The target is a DUF2845 domain-containing protein from Aliiglaciecola.

Target sequence: MVFNFKRKCILGLCLIFSAGSAYADSMRCGSKLIKTGDSTIDVLLKCGDPNYKEDLSKHQKKHTRVNVERHLYKREKGQLQKILVFHDGVLVEIQNGPRN

Starting antibody Fv, with heavy chain (HC) and light chain (LC) each numbered sequentially: VH: DVQLQESGPSLVKPSQTLSLTCSVTGDSITNRAWSWIRKFPGNRLEYMGYVFPKGQTFYNPSLKSRISITRDTSKNQYYLDLNSVTTEDTATYYCANRTLEYWGQGTLVTVSA VL: DIVLTQSPATLSVTPGNSVSLSCRASQSVIDFLHWYQQKSHESPRLLIKYANQLASGIPSRFSGSGSGTDFTLSINSVETEDFGMYFCQQQFTYHFTFGGGTKLEIK

Predicted complex (target, then binder):
């Protein structure tokens, strides 16, 4: 069976791969480190563009809307993929995905 | 292994400030976001707020004027201050990481005259 | 605020039988819905994260399902150690909220 991470994220559901579904404290990009609390700009400057972005904001009531985004970083071959959750441009969670 | 332990007074008078300490072992508090939660009599849970690795905070809007979460990274501790307490602040207070995976054992704080 | 309504408030079950606990959100939380167990005199314990992911060390008789607004925690073949309180909790917005809980008790 072939697993396609992009296809799962496109459906608006983040299907978690069993081997890689754990919280992570940080993401390293070269000598630079991303932690929760970093801005979207911090992550862009340190790690570049994500491979995929998912905008979850449209699922909220209009008057209570918070910008919620989920970004995928595939990483280098052999590394765990990273899933970053942002609230209003602030990184609130880092998850481990499957190994690339 | 990450472990958390609450400490502080078990009794606080109305109008005073409730001050609690969470001592963290097994991880540096600069590595994660850390939170405070409380459980009222009758099993109602309320998320109070958290502090990010870089020190920024988020507070539950219902508590925003009264709550402060701070840290002492040299002691690997973080703190809750809740000002102007009333009997309605009587609860069991927990420290935990932001995503609520690791919890302290909880401490009952009673607010009464 | 996102209100989580759990039902039933109390569920009596004979050990060995299976049960389902309901959590309904006042607006979509996508899959940002988590389940906790709290036994008497203990801290809450994470059971299920993101609607259907079993947390580390949790027995496979526990499972979760649902998305959007309607979520279910299922316990296949309830054991005596499973009795206690169960809470759902959403992490979709900054203001995390909990359901009112379901008490699972011996019939």
């Amino acid at each position: 069976m072939v697993f396609n991470f992009k296809r799962k994220c496109i459906l608006g559901l983040c299907l978690i791969f069993s081997a890689g579904s754990a919280y992570a404290d940080s993401m390293r990009c070269g000598s630079k480190l991303i932690k929760t609390g970093d801005s979207t700009i911090d992550v862009l400057l340190k790690c570049g563009d994500p491979n995929y972005k998912e905008d979850l904001s449209k699922h909220q009531k209009k008057h209570t809307r918070v910008n919620v985004e989920r970004h995928l970083y595939k990483r280098e071959k052999g590394q765990l993929q990273k899933i970053l959750v942002f609230h209003d441009g602030v990184l609130v969670e880092i998850q481990n995905g499957p190994r690339n | 292994d990450v472990q958390l332990q609450e400490s502080g007074p078990s009794l606080v008078k109305p109008s005073q400030t409730l001050s609690l300490t969470c001592s963290v072992t097994g991880d540096s508090i600069t590595n994660r976001a850390w939170s405070w939660i409380r459980k009222f009599p009758g099993n109602r849970l309320e998320y109070m707020g958290y502090v990010f690795p870089k020190g920024q905070t988020f507070y539950n809007p219902s508590l925003k004027s009264r709550i402060s979460i701070t840290r002492d990274t040299s002691k690997n501790q973080y703190y809750l201050d809740l000002n102007s307490v009333t009997t309605e602040d009587t609860a069991t207070y927990y420290c935990a990481n932001r995503t609520l995976e690791y919890w302290g054992q909880g401490t009952l704080v009673t607010v009464s005259a | 605020d996102i209100v989580l309504t759990q039902s039933p408030a109390t569920l009596s079950v004979t050990p060995g039988n299976s049960v389902s606990l309901s959590c309904r959100a006042s607006q979509s939380v996508i899959d940002f819905l988590h389940w906790y167990q709290q036994k008497s005199h203990e801290s809450p314990r994470l059971l299920i994260k993101y609607a259907n992911q079993l947390a580390s060390g949790i027995p496979s008789r526990f499972s979760g399902s649902g998305s959007g607004t309607d979520f279910t925690l299922s316990i296949n073949s309830v054991e005596t150690e499973d009795f206690g309180m169960y809470f759902c909790q959403q992490q979709f917005t900054y203001h995390f909220t909990f359901g009112g809980g379901t008490k699972l008790e011996i019939k």

All structures and binding effects here are inferred by computation, not observed in experiments.

## HC Thr99 to Arg

HC Thr99, in CDR-H3, packs against target Tyr23 and Glu93. With Arg there, the mutant scores about level with the starting design, which remains the baseline. Arg keeps the Tyr23 contact, forms salt bridges with Asp25 and Glu93, and hydrogen bonds to the Ala24 backbone. The cost of desolvating and ordering a long, charged side chain may cancel those gains.

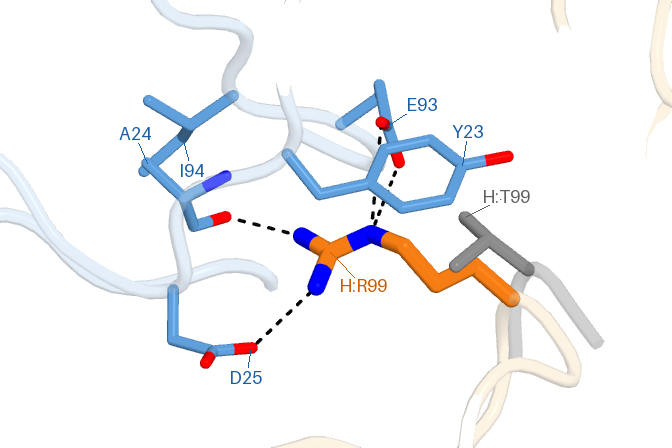
HC Thr99 to Arg near target Tyr23, Asp25 and Glu93, with the old side chain gray, the new one orange and target residues blue. Each close-up shows one of several predicted models, with close polar atoms joined by dashes; the text follows the consensus of the predictions, so the two can differ.

## HC Gln56 to Pro, LC Thr93 to Ile

HC Gln56, in CDR-H2, hydrogen bonds to the backbone of target Gly37, while LC Thr93, in CDR-L3, only grazes Gln60 and His87. The calculation disfavors the pair and finds no reliable binding pose. Proline cannot replace Gln's hydrogen bond and could distort the loop, but this mutant does not separate the two substitutions.

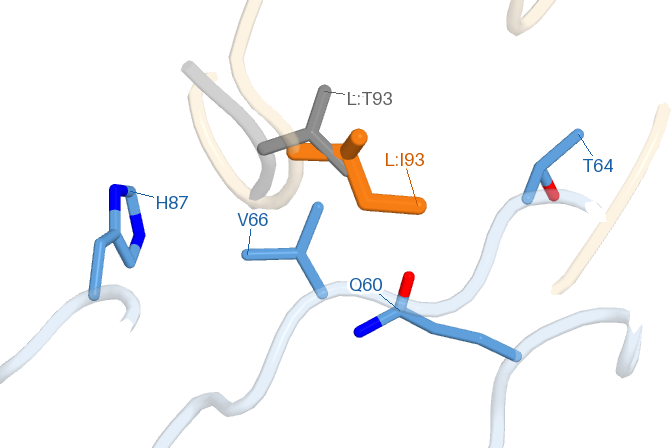
LC Thr93 to Ile, laid onto the baseline's pose near target Gln60, Val66 and His87.

## LC Tyr94 to Lys

LC Tyr94, in CDR-L3, rests against target Val66 and His87 and hydrogen bonds to the His87 backbone. Lys is expected to make little difference and is not kept. It still touches His87 and adds a salt bridge to Asp88, but loses the Val66 packing and the hydrogen bond, apparently an even trade.

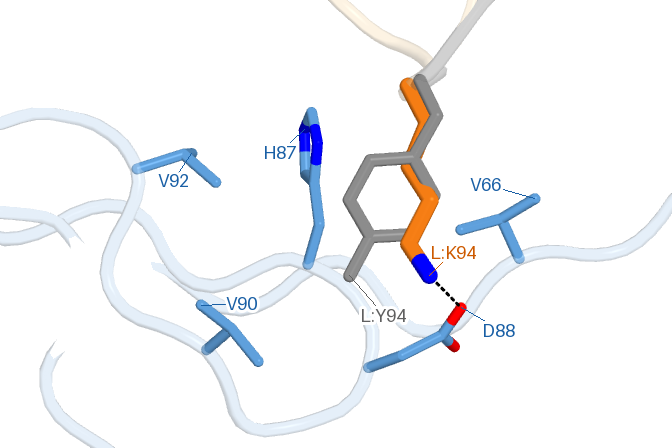
LC Tyr94 to Lys beside target Val66, His87 and Asp88.

## LC Gln91 to Arg

LC Gln91, also in CDR-L3, makes only marginal contact with target Tyr23 and His87. Arg is favored by the calculation, and this mutant becomes the baseline. The new side chain hydrogen bonds to Tyr23 and forms a salt bridge with Glu93. Its extra length probably lets an underused position reach the acid without giving up anything valuable.

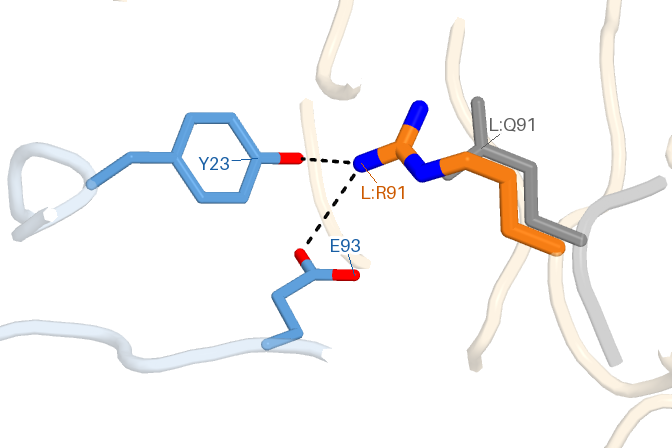
LC Gln91 to Arg with target Tyr23 and Glu93.

## LC Thr93 to Ile, with LC Arg91

In the new baseline, LC Thr93 packs against target Val66. Ile scores about the same, so Thr stays. Ile touches Gln60 as well as Val66, and LC Gln27 picks up a hydrogen bond to the backbone of target Lys61, but neither brings a clear predicted benefit. This neutral result makes HC Pro56 the likelier culprit in the earlier pair, although the baseline has since changed.

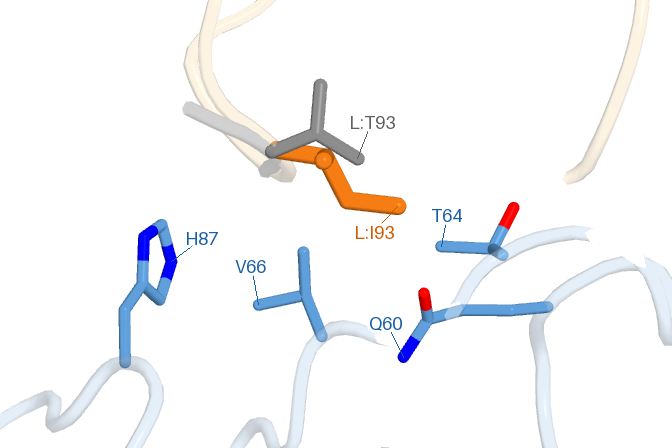
LC Thr93 to Ile among target Gln60, Thr64, Val66 and His87.

## HC Glu101 to Asn

HC Glu101, in CDR-H3, lies against target Tyr23. The calculation is essentially indifferent to Asn, and the baseline stands. Asn packs against the same ring, which suggests that this contact does not need a negative charge.

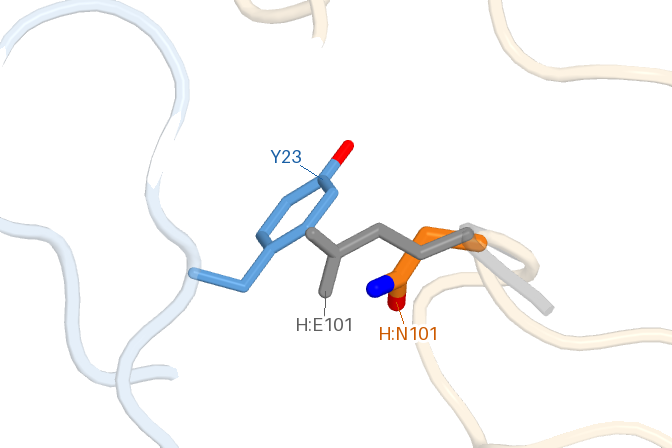
HC Glu101 to Asn next to target Tyr23.

## HC Arg98 to Ser, LC Arg91 to Phe

HC Arg98, in CDR-H3, packs against target Val92, hydrogen bonds to its backbone and forms a salt bridge with Glu93. LC Arg91 pairs with the same Glu93 and hydrogen bonds to Tyr23. Replacing both is expected to hurt badly, and no dependable pose emerges. Neither Ser nor Phe can balance the acid's charge, a plausible explanation, though the blame cannot be divided between them.

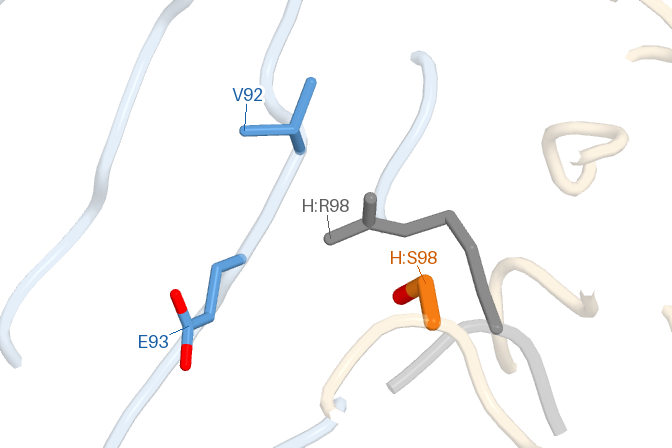
HC Arg98 to Ser near target Val92 and Glu93.

## LC Phe92 to Tyr

LC Phe92, in CDR-L3, contacts target Leu56, Gln60 and Val68, and its backbone hydrogen bonds to His87. Tyr scores above the baseline and is carried forward. It retains the Gln60, Val68 and His87 contacts while adding hydrogen bonds to Gln60 and the Leu56 backbone. Nearby, LC Ile30 now packs against target Leu56, and the LC Ser26 backbone bonds to Lys61. The site seems to suit a ring with a polar tip, since the hydroxyl finds partners while the ring keeps packing.

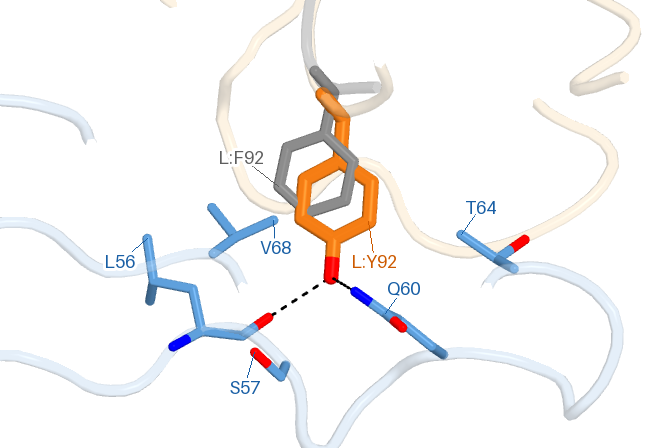
LC Phe92 to Tyr with target Leu56, Gln60 and Val68.

## LC Thr93 to Ile, LC Tyr94 to Pro

LC Thr93 now just brushes target Thr64, Val66 and His87. LC Tyr94 packs against Val66, His87 and Asp88, and hydrogen bonds to Asp88. Together the substitutions leave predicted binding about where it was, and neither is adopted. Both new residues touch Val66, and Pro also meets His87, but the Asp88 contacts go. Elsewhere LC Phe96 gains contact with target His87, LC Lys49 bonds to the Ser21 backbone, and LC Gln27 loses its bond to Thr64. Gains and losses appear to balance.

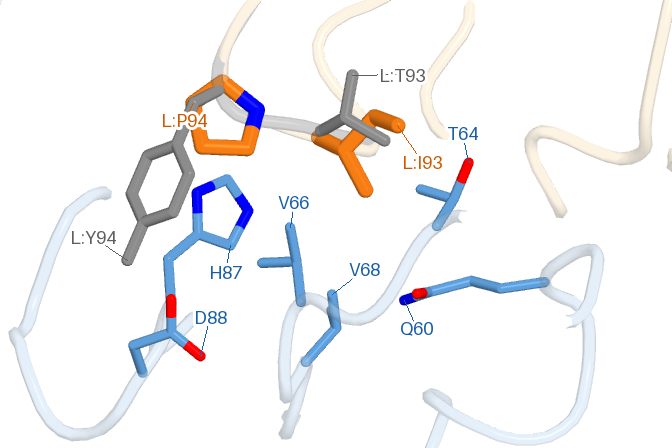
LC Thr93 to Ile and LC Tyr94 to Pro near target Val66, His87 and Asp88.

## HC Thr99 to Arg, LC Thr93 to Ile

In this baseline HC Thr99 packs against target Glu93, and LC Thr93 lightly touches Thr64, Val66 and His87. The mutant scores below the baseline. Arg again forms salt bridges with Asp25 and Glu93, now with a hydrogen bond to the Ile94 backbone, and the new LC Ile packs against Val66. However, HC Arg32 stops packing against target Asp25, LC Gln27 loses its bond to Thr64, and LC Tyr94 leaves Val66. Those losses may outweigh the additions, and either substitution could be responsible.

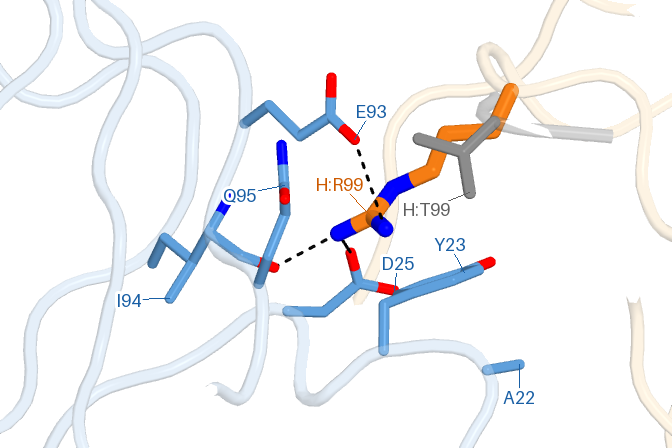
HC Thr99 to Arg near target Asp25, Glu93 and Ile94.

## LC Ala55 to Glu

LC Ala55, in CDR-L2, has no consistent contact with the target. Glu is expected neither to help nor to hurt appreciably, so Ala stays. Glu finds no steady partner either, and its charge is presumably too remote to matter.

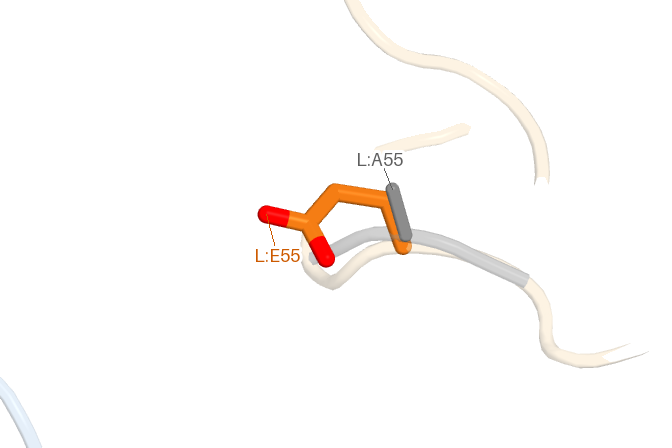
LC Ala55 to Glu, with no target residue close enough to draw.

## LC Ser56 to Ala, LC Thr93 to Ser

LC Ser56, in CDR-L2, makes no lasting target contact, and LC Thr93 skims target Thr64, Val66 and His87. This combination is disfavored by the calculation. Ala remains out of contact, while the new Ser still grazes Val66 and His87. Such small contact changes do not explain the result.

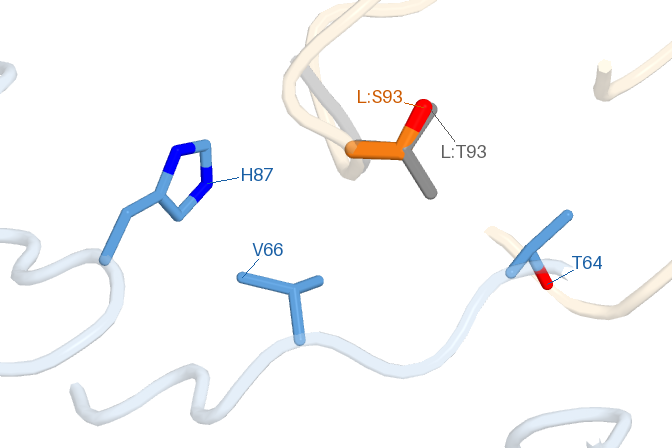
LC Thr93 to Ser near target Thr64, Val66 and His87.

## HC Arg98 to Tyr

HC Arg98 holds target Val92 through packing and a backbone hydrogen bond, and pairs with Glu93. Tyr is expected to hurt, so Arg is retained. The ring still packs against Val92, but the hydrogen bond and salt bridge disappear. LC Tyr50 gains packing against target Glu93, while LC Ile30 loses Leu56. Bulk alone seems insufficient here, consistent with the earlier mutant that removed both arginines.

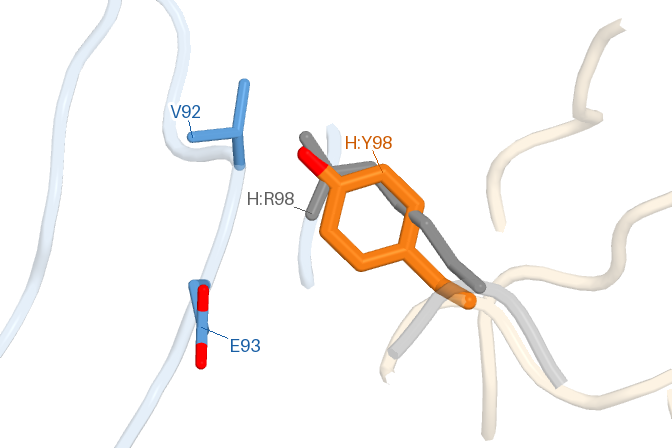
HC Arg98 to Tyr beside target Val92 and Glu93.

## LC Thr93 to Ile, with LC Arg91 and Tyr92

LC Thr93, with its faint contacts to target Thr64, Val66 and His87, is now the only residue changed. Ile scores below the baseline and is dropped. It packs against Val66, but the pose shifts: LC Ser26 and Gln27 lose their hydrogen bonds to target Lys61 and Thr64, and LC Tyr94 loses Val66. Ile was neutral beside LC Phe92, so its effect seems to depend on its neighbors. It could also account for the decline when it was paired with HC Arg99.

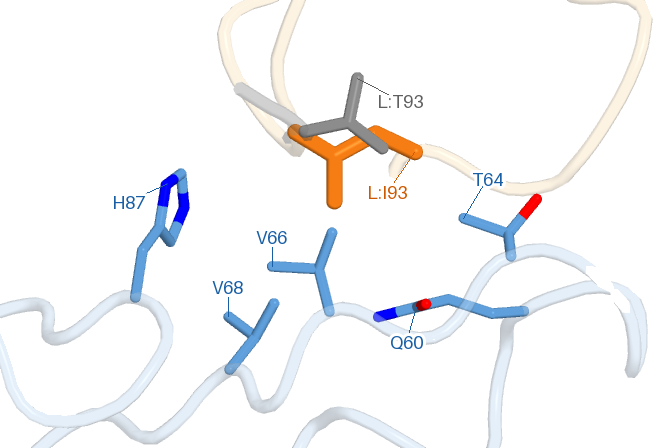
LC Thr93 to Ile among target Gln60, Thr64, Val66 and His87.

## LC Tyr94 to Pro, LC Phe96 to Pro

LC Tyr94 lies against target Val66, His87 and Asp88, with a hydrogen bond to the last, while LC Phe96 has no stable target contact. The calculation favors the double proline mutant, which becomes the baseline. Pro94 keeps the Val66 and His87 packing but gives up Asp88, and Pro96 makes no steady contact. The contacts therefore do not explain the gain. Prolines restrict the backbone and might hold CDR-L3 in a suitable shape, but neither is tested alone, so the credit belongs to the pair.

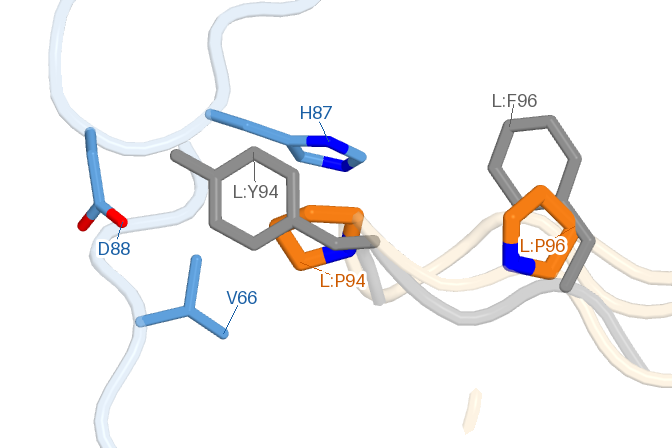
LC Tyr94 to Pro and LC Phe96 to Pro near target Val66, His87 and Asp88.

## HC Arg32 to Asp

HC Arg32, in CDR-H1, packs against target Asp25 and forms a salt bridge with it. With Asp, the mutant scores far below the baseline, and its pose cannot be predicted with confidence. Reversing the charge removes the salt bridge and would put two acids near each other, which probably explains the size of the drop.

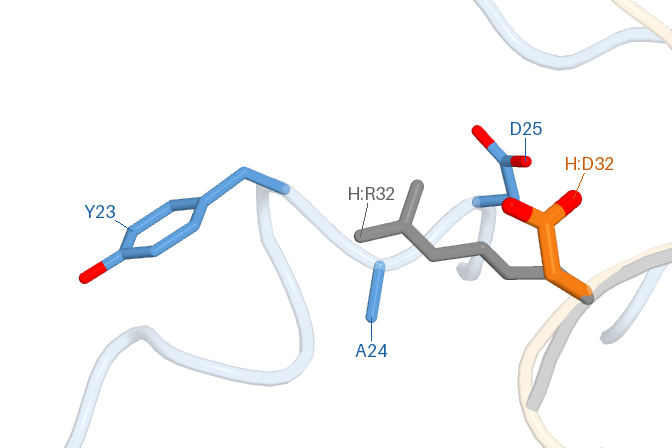
HC Arg32 to Asp, laid onto the baseline's pose near target Tyr23, Ala24 and Asp25.

## HC Ala33 to Thr

HC Ala33, in CDR-H1, is only just in contact with target Thr36. Thr makes no real difference to the calculation and is not kept. It hydrogen bonds to Thr36, and HC Glu101 no longer sits close to the like charge of target Asp25, but HC Lys54 loses a salt bridge to Asp42. These effects may offset one another.

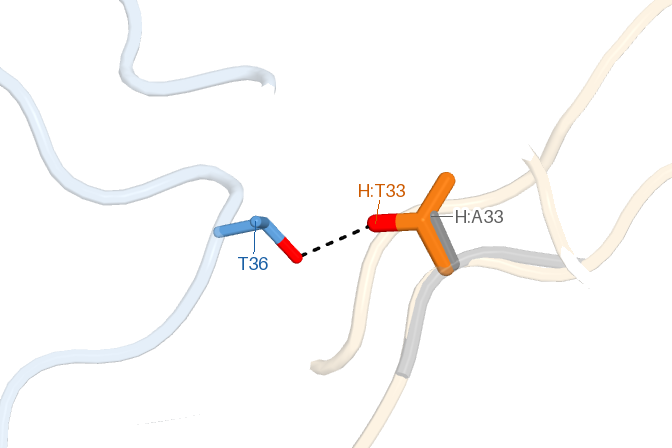
HC Ala33 to Thr beside target Thr36.

## What the predictions favor

The best design carries LC Gln91 to Arg, Phe92 to Tyr, Tyr94 to Pro and Phe96 to Pro, all in CDR-L3. It scores far above the starting design, with a confidently predicted interface.

Final sequence: VH: DVQLQESGPSLVKPSQTLSLTCSVTGDSITNRAWSWIRKFPGNRLEYMGYVFPKGQTFYNPSLKSRISITRDTSKNQYYLDLNSVTTEDTATYYCANRTLEYWGQGTLVTVSA VL: DIVLTQSPATLSVTPGNSVSLSCRASQSVIDFLHWYQQKSHESPRLLIKYANQLASGIPSRFSGSGSGTDFTLSINSVETEDFGMYFCQQRYTPHPTFGGGTKLEIK

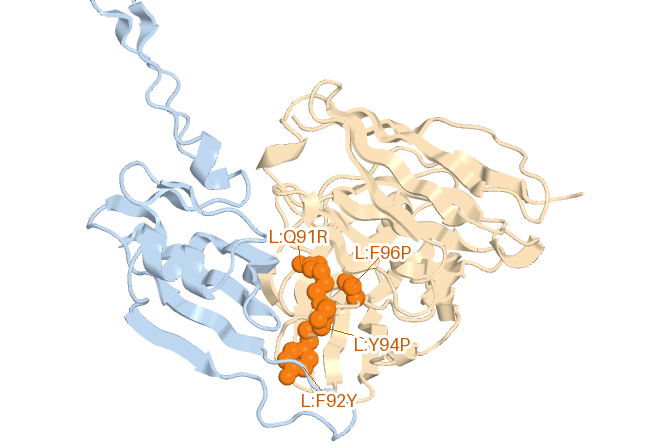
The whole final complex, with the target pale blue, the binder pale orange and side chains that differ from the start as orange spheres.

The predictions favor long, positive side chains facing the target's acids: HC Arg32 at Asp25, and HC Arg98 and LC Arg91 at Glu93. They also favor a hydroxyl-bearing ring at LC 92, packing against target Val68 while bonding to Gln60 and the Leu56 backbone. Prolines at LC 94 and 96 are favored together, with the former covering target Val66 and His87.

Other modelled contacts are never varied, so their importance is untested. HC Phe52 covers target Thr36, Gly37, Val90 and Val92, and LC Phe32 covers Leu56 and Val85. HC Lys54 pairs with target Asp38 and Asp42, and LC Asp31 with Arg70.

The calculations argue against an acid at HC 32, removing the arginines around target Glu93, and Ile at LC 93 beside LC Tyr92 and Tyr94. Proline at HC 56 is suspect too. Extra salt bridges, such as those from HC Arg99 or LC Lys94, bring no predicted gain, so weigh each new contact against what it displaces.